The target was a SiaC family regulatory phosphoprotein domain-containing protein from Cytophagales, possibly a single domain of it. Its site was a mostly helical surface with nonpolar, acidic and basic patches.

Target sequence: MKSIFIKQTNKSPEVNFNYDTGELKITGNSLVQNSYEFYTPLLEWIDDYVRAPKAKNTKVYIKVVYFTTDASGFFIKILKRLEQLAMANHLVIIKWYYEEGDVDMRETISMFKSLVPQLNLEPIVVKEVF

Starting minibinder: DEEEDELVELVTQYFILRELRKSLPPDGPDYRYFREKLRRIKSRMRKFARGEGTEEDYEILSSLMERMIEYMERRMEEQ

Predicted starting complex, target first:
Amino acid sequence: MKSIFIKQTNKSPEVNFNYDTGELKITGNSLVQNSYEFYTPLLEWIDDYVRAPKAKNTKVYIKVVYFTTDASGFFIKILKRLEQLAMANHLVIIKWYYEEGDVDMRETISMFKSLVPQLNLEPIVVKEVF
Amino acid sequence: DEEEDELVELVTQYFILRELRKSLPPDGPDYRYFREKLRRIKSRMRKFARGEGTEEDYEILSSLMERMIEYMERRMEEQ
Repeated sequence: MKSIFIKQTNKSPEVNFNYDTGELKITGNSLVQNSYEFYTPLLEWIDDYVRAPKAKNTKVYIKVVYFTTDASGFFIKILKRLEQLAMANHLVIIKWYYEEGDVDMRETISMFKSLVPQLNLEPIVVKEVF
Repeated sequence: DEEEDELVELVTQYFILRELRKSLPPDGPDYRYFREKLRRIKSRMRKFARGEGTEEDYEILSSLMERMIEYMERRMEEQ
């Protein structure tokens, strides 16, 4: 299967899903008007990936400062699929970066972490995400 | 999947409520009440996400959050 690369815009994150290495990256803010249109192809890619991953390990890097509330549904869907992969004895590590003092994002990561308890979701605090 | 759709709906409603919470006067009685409700909602959502919640839990949570959203949106229109 092919890797996905989507270039970052003012309203959408960069997406780099590498099938060969198992490195999945989302960087930037999600302000897209139609989250369904933007994230559905990514969710479909994740479905195919978790069904037959090529890499031994999966490493996910999330560097997002803001996303719209309708995007939250797609984030939980992606995380649940990665949780299923982790439960199938595949090493999955997710690093979600957030800025020190960003109470909203810290609460967001904590909420997602509580909803995917079998997934190694690591909040990483930094001075600046970008 | 219907169970996944239910979880997604609860998550979406939760984040809508968090955004609306920012419009409340800080440290006022409404803000404190809203924060307490959200904490309890989050606890119940966690049980639901682990498969320990019932269909009744979903209906109670969804209905409660929908009413809270409706209340907040009406208050903001009246200002």

The binder met the site with its first two helices. Every structure and binding effect described here was computed, not measured. Each design was built from, and compared with, the best so far, called the reference.

The first swap, F15V, replaced a helix 1 ring that lay against the target's Thr69, Ser72, Thr108 and Phe112. Predicted binding was reduced. Valine kept only Thr69, probably being too short to span the patch.

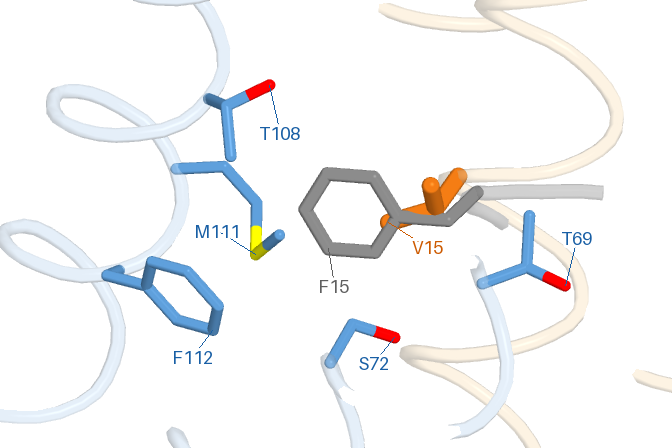
F15V near target Thr69, Ser72, Thr108 and Phe112, with the old side chain gray, the new one orange and target residues blue. Here and below, any dashes link polar atoms that lie close in one sampled model; only those that persist from model to model count as bonds in the text.

L7Y changed a helix 1 leucine resting on target Lys80, and gave a far poorer predicted binder. Tyrosine still met Lys80, but the backbone of binder Ala49 lost its hydrogen bond to that lysine. The larger ring may have crowded this corner.

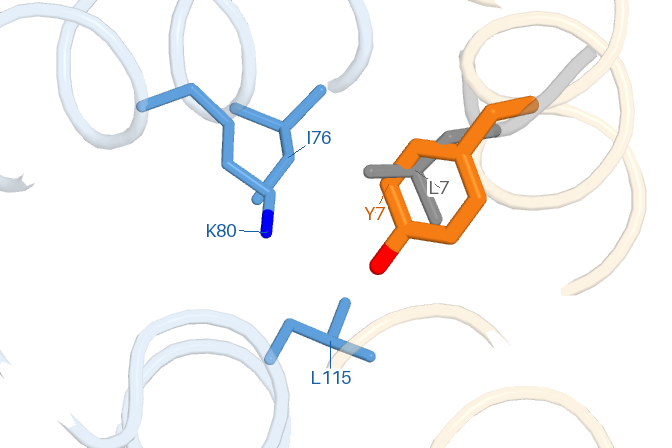
L7Y beside target Ile76, Lys80 and Leu115.

T12V altered a helix 1 threonine that only grazed target Thr69, Ser72 and Gly73. The modelled interface improved, and this became the reference. Valine made equally light contact, while binder Glu19 reached target Thr69 and binder Met45 reached target Leu115. A methyl may suit this partly covered spot better than a hydroxyl.

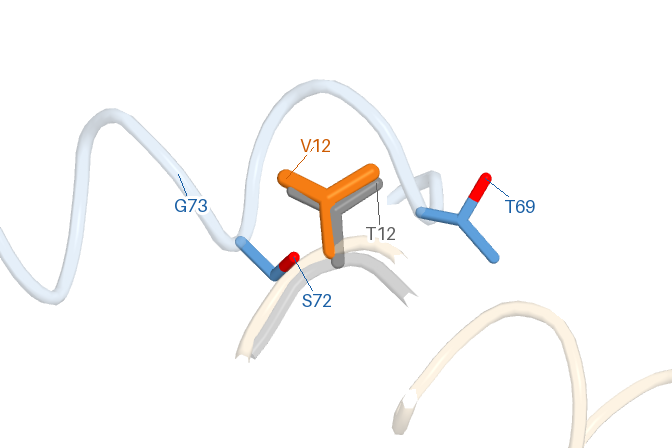
T12V facing target Thr69, Ser72 and Gly73.

The next design combined V8T in helix 1 with R46Q and A49G in helix 2. Val8 had touched target Gly73 and Lys77, Arg46 target Ser114, and Ala49 target Leu115 and Lys80. Predicted binding was improved, and all three were kept. Their contacts persisted, except that glycine gave up Leu115, while binder Leu7 gained both Leu115 and Ile76 of the target. Removing the methyl perhaps let Leu7 settle in, though no single swap could be credited.

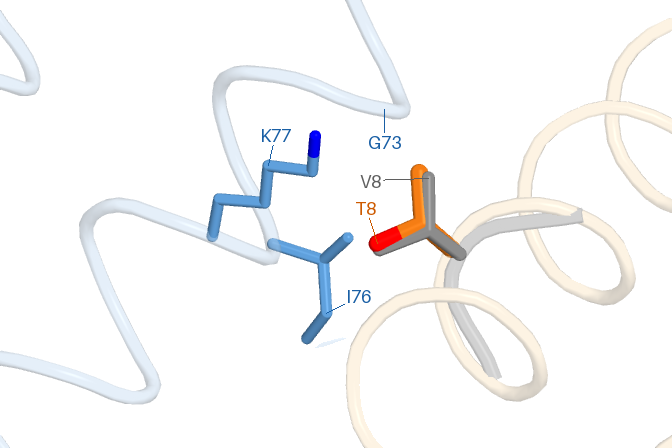
V8T beside target Gly73, Ile76 and Lys77.

I16K replaced a helix 1 isoleucine lying on target Thr69, and E36G a helix 2 glutamate with no lasting target contact. The pair was predicted to be beneficial and was carried forward. Lysine merely brushed Thr69, but binder Arg18 added a salt bridge to target Asp104 and leaned on target Glu107. That may explain the gain, whichever swap caused it.

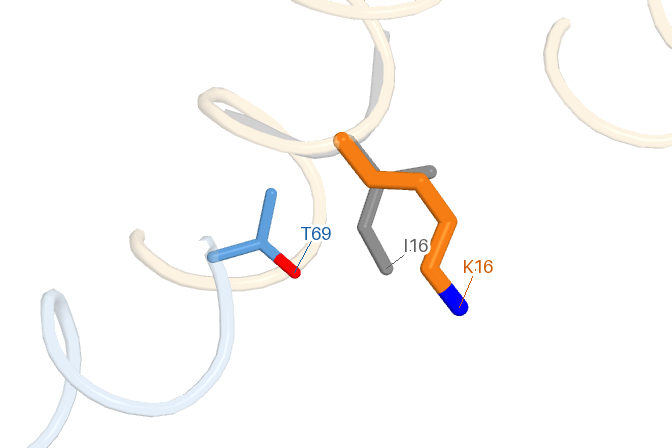
I16K next to target Thr69.

E6M in helix 1 came with L61G and M68A in helix 3, all outside the interface. The result was a poorer predicted binder. The new residues did not engage the target either, yet binder Arg18 lost its bonds to target Asp104. Stripping two large nonpolar side chains may have loosened the binder's fold.

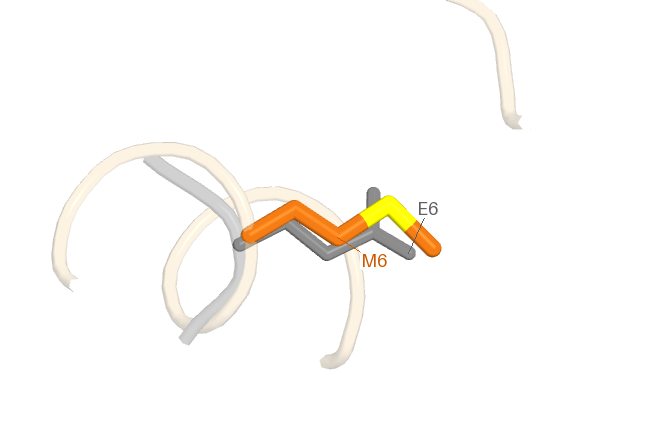
E6M, with no target residue close enough to draw.

Among Q13L, M45V and R74E, only the helix 2 methionine had engaged the target, at Met111 and Leu115. The modelled interface deteriorated. Valine reached Met111 alone, and binder Leu7 came away from target Ile76, Lys80 and Leu115. The shortening at position 45 was the likeliest cause, though it was not isolated.

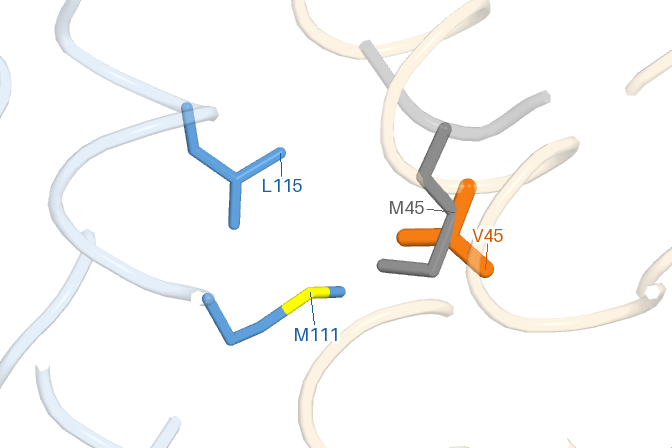
M45V against target Met111 and Leu115.

L7Y returned, now with R18L and R21L in the same helix. Leu7 had sat among target Ile76, Lys80 and Leu115, while the arginines between them held target Asp104, Glu107 and Thr108. The combination was predicted to be severely damaging. The binder could not be placed reliably, leaving no contacts to interpret. Crowding by tyrosine and the loss of charge pairing could both have contributed.

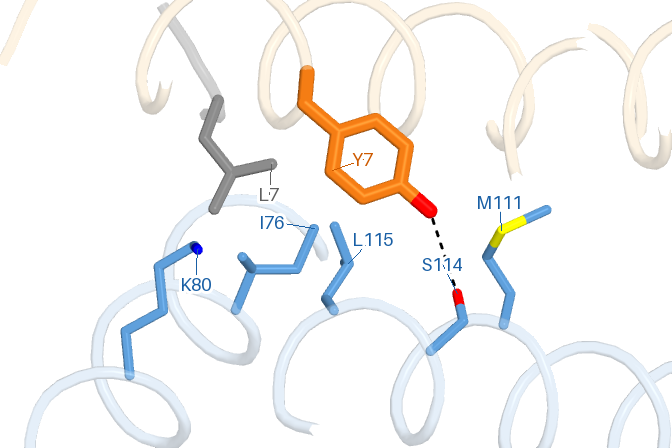
L7Y with target Ile76, Lys80 and Leu115 nearby.

F15G, R18Y and K42Y were made together. Phe15 had covered its original patch plus target Phe67, Arg18 had bonded to target Asp104 and Thr108, and Lys42 in helix 2 had met target Ser110 and Met111. Predicted binding was sharply reduced. Both tyrosines found hydrogen bonds, Tyr18 to target Asp104 and Glu107 and Tyr42 to the backbone of target Ser110, but glycine scarcely reached target Thr69. The space left by the phenyl ring probably mattered most.

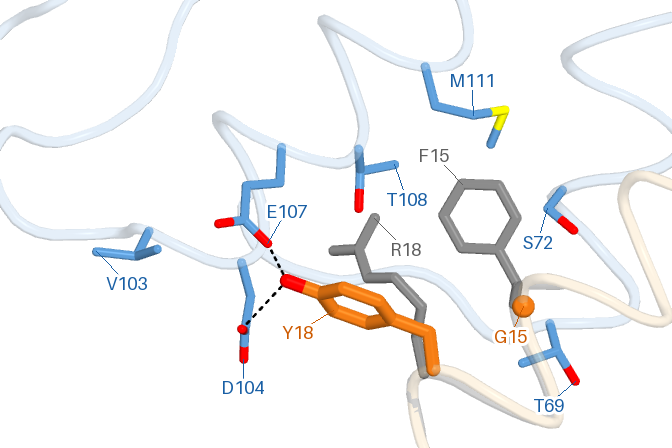
R18Y and F15G opposite target Thr69, Ser72, Asp104, Glu107 and Thr108.

Another design joined F15M, at that same ring, to V12T and R50L. Val12 had skimmed target Thr69, Ser72 and Gly73, and Arg50 in helix 2 target Pro117. The set was predicted to be strongly deleterious. Leucine settled on Pro117, and methionine gained target Met111 but missed target Phe67 and Phe112. Losing those aromatic partners plausibly hurt, as may undoing T12V.

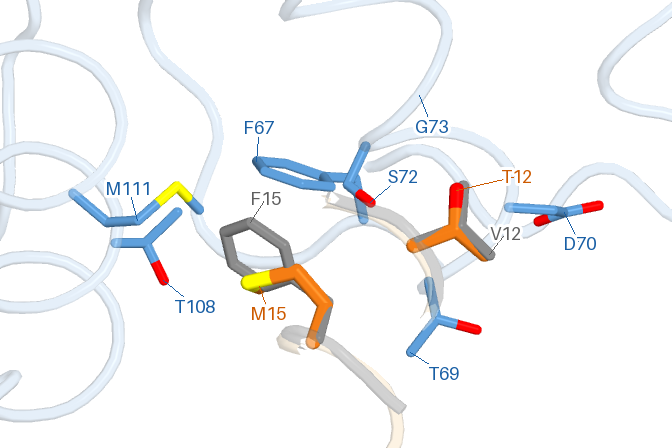
F15M and V12T near target Phe67, Thr69, Ser72, Thr108 and Met111.

Y14W and E19K changed helix 1 residues that lay on target Met111 and Thr69, respectively. Predicted binding was essentially unchanged, so the reference stayed. Tryptophan kept Met111, while lysine only grazed target Tyr66 and Thr69. Either aromatic ring seemed able to cover the methionine.

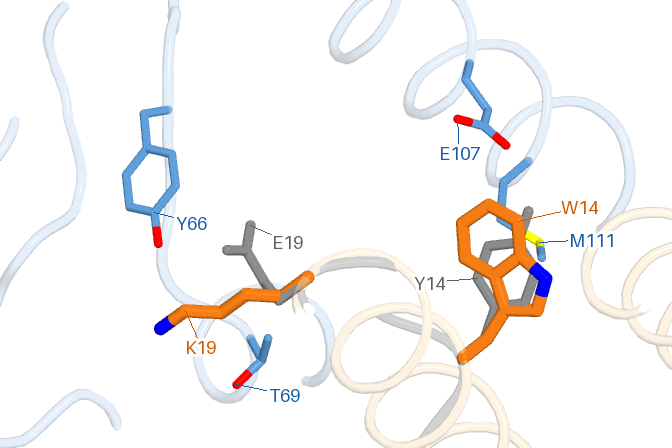
E19K and Y14W with target Tyr66, Thr69, Glu107 and Met111.

K16R, R18Y and Q46R followed. Lys16 had brushed target Thr69, Arg18 had engaged target Asp104, Glu107 and Thr108, and Gln46 had rested on target Ser114. The swaps were predicted to be neutral and were not kept. The new arginines made their predecessors' contacts. Tyrosine hydrogen-bonded to Asp104 and lay against both acids, which suggested that a salt bridge from position 18 was dispensable in this setting.

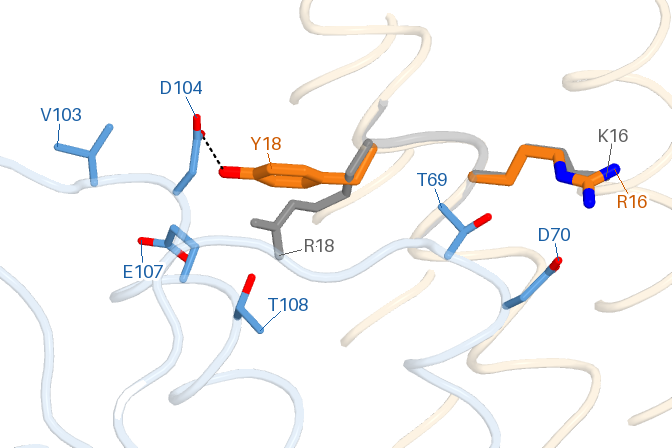
R18Y and K16R near target Thr69, Asp104, Glu107 and Thr108.

R50M alone replaced the arginine at the fringe of target Pro117. It was predicted to be deleterious. Methionine touched the proline just as lightly, and binder Arg18 lost its salt bridge to target Asp104. The local contacts did not explain the result.

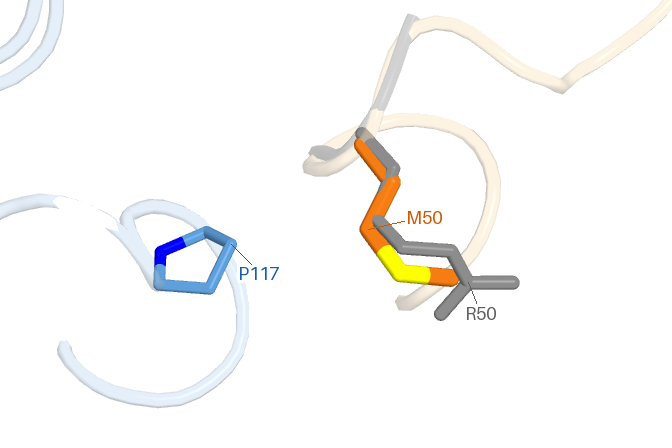
R50M beside target Pro117.

L61G was then tried by itself, at a helix 3 leucine with no regular target partner. This design was a much poorer predicted binder. Glycine also stayed clear of the target, but binder Arg18 lost its salt bridge to target Asp104, and binder Lys42 its hydrogen bond to target Ser110. Glycine favors helices poorly and offers no side chain to pack, so the scaffold probably suffered. Why the earlier combination containing it lost less was unclear.

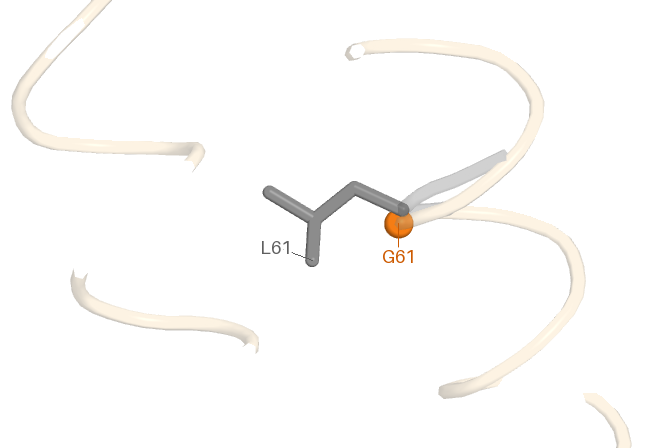
L61G, with no target residue within drawing range.

K16R and R18K exchanged basic residues facing target Thr69 and Asp104, respectively, while G49W replaced the glycine whose backbone bonded to target Lys80. Predicted binding was greatly reduced, and no trustworthy arrangement of the complex emerged. Tryptophan may not have fitted where alanine and glycine had, although the other swaps could not be cleared.

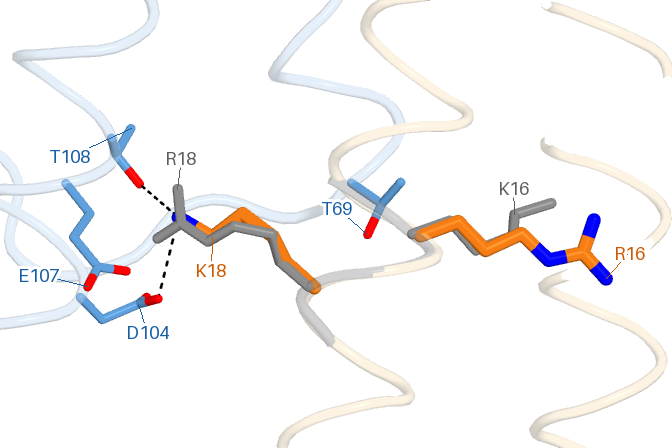
R18K and K16R with target Thr69, Asp104, Glu107 and Thr108.

L17A in helix 1 and L64V in helix 3 trimmed leucines outside the interface, and R18L removed the arginine held by target Asp104, Glu107 and Thr108. The modelled interface deteriorated. None of the new residues kept a hold on the target. Leucine's side chain cannot hydrogen-bond as those of arginine and tyrosine can, a plausible reason, though the trimming may also have weakened the fold.

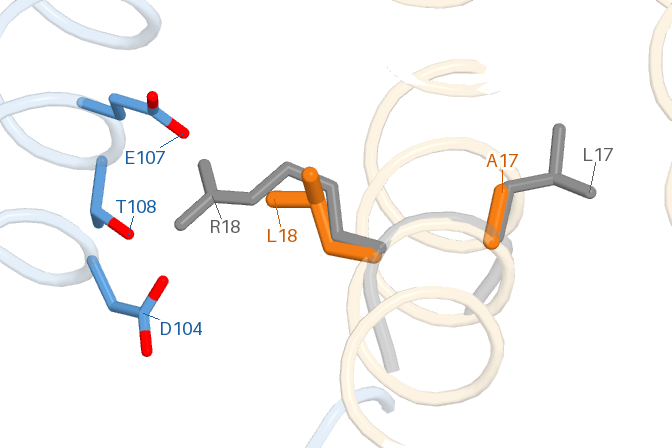
R18L and L17A near target Asp104, Glu107 and Thr108.

The best design overall was the fifth, carrying V8T, T12V, I16K, E36G, R46Q and A49G. It was a far better predicted binder than the start.

Final sequence: DEEEDELTELVVQYFKLRELRKSLPPDGPDYRYFRGKLRRIKSRMQKFGRGEGTEEDYEILSSLMERMIEYMERRMEEQ

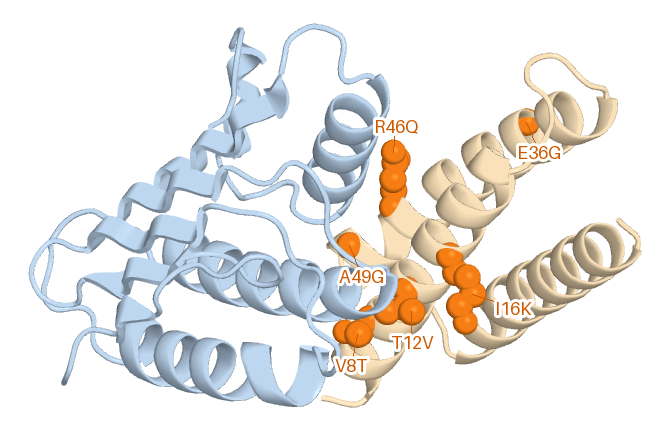
The final complex, with the target pale blue, the binder pale orange and side chains that differ from the start as orange spheres.

For this target, the predictions favored a nonpolar center built on binder Phe15, reaching target Phe67 and Phe112. Around it, binder Leu7, Val11 and Met45, with an aromatic ring at position 14, covered target Ile76, Met111 and Leu115. Valine was preferred to threonine at binder position 12, and a small residue at 49 went with a backbone bond to target Lys80. The edges carried complementary charges: binder Glu4 faced target Arg81, and binder Arg18, Arg21 and Lys22 faced target Asp104 and Glu107, with a hydrogen-bonding tyrosine at 18 tolerated in one combination.

On the binder, the predictions argued against shrinking Phe15, putting tyrosine at 7 or methionine at 50, and replacing Leu61 with glycine, even though it lay outside the interface. Less certainly, since they appeared only in combinations, they also disfavored leucine at 18, valine at 45 and tryptophan at 49.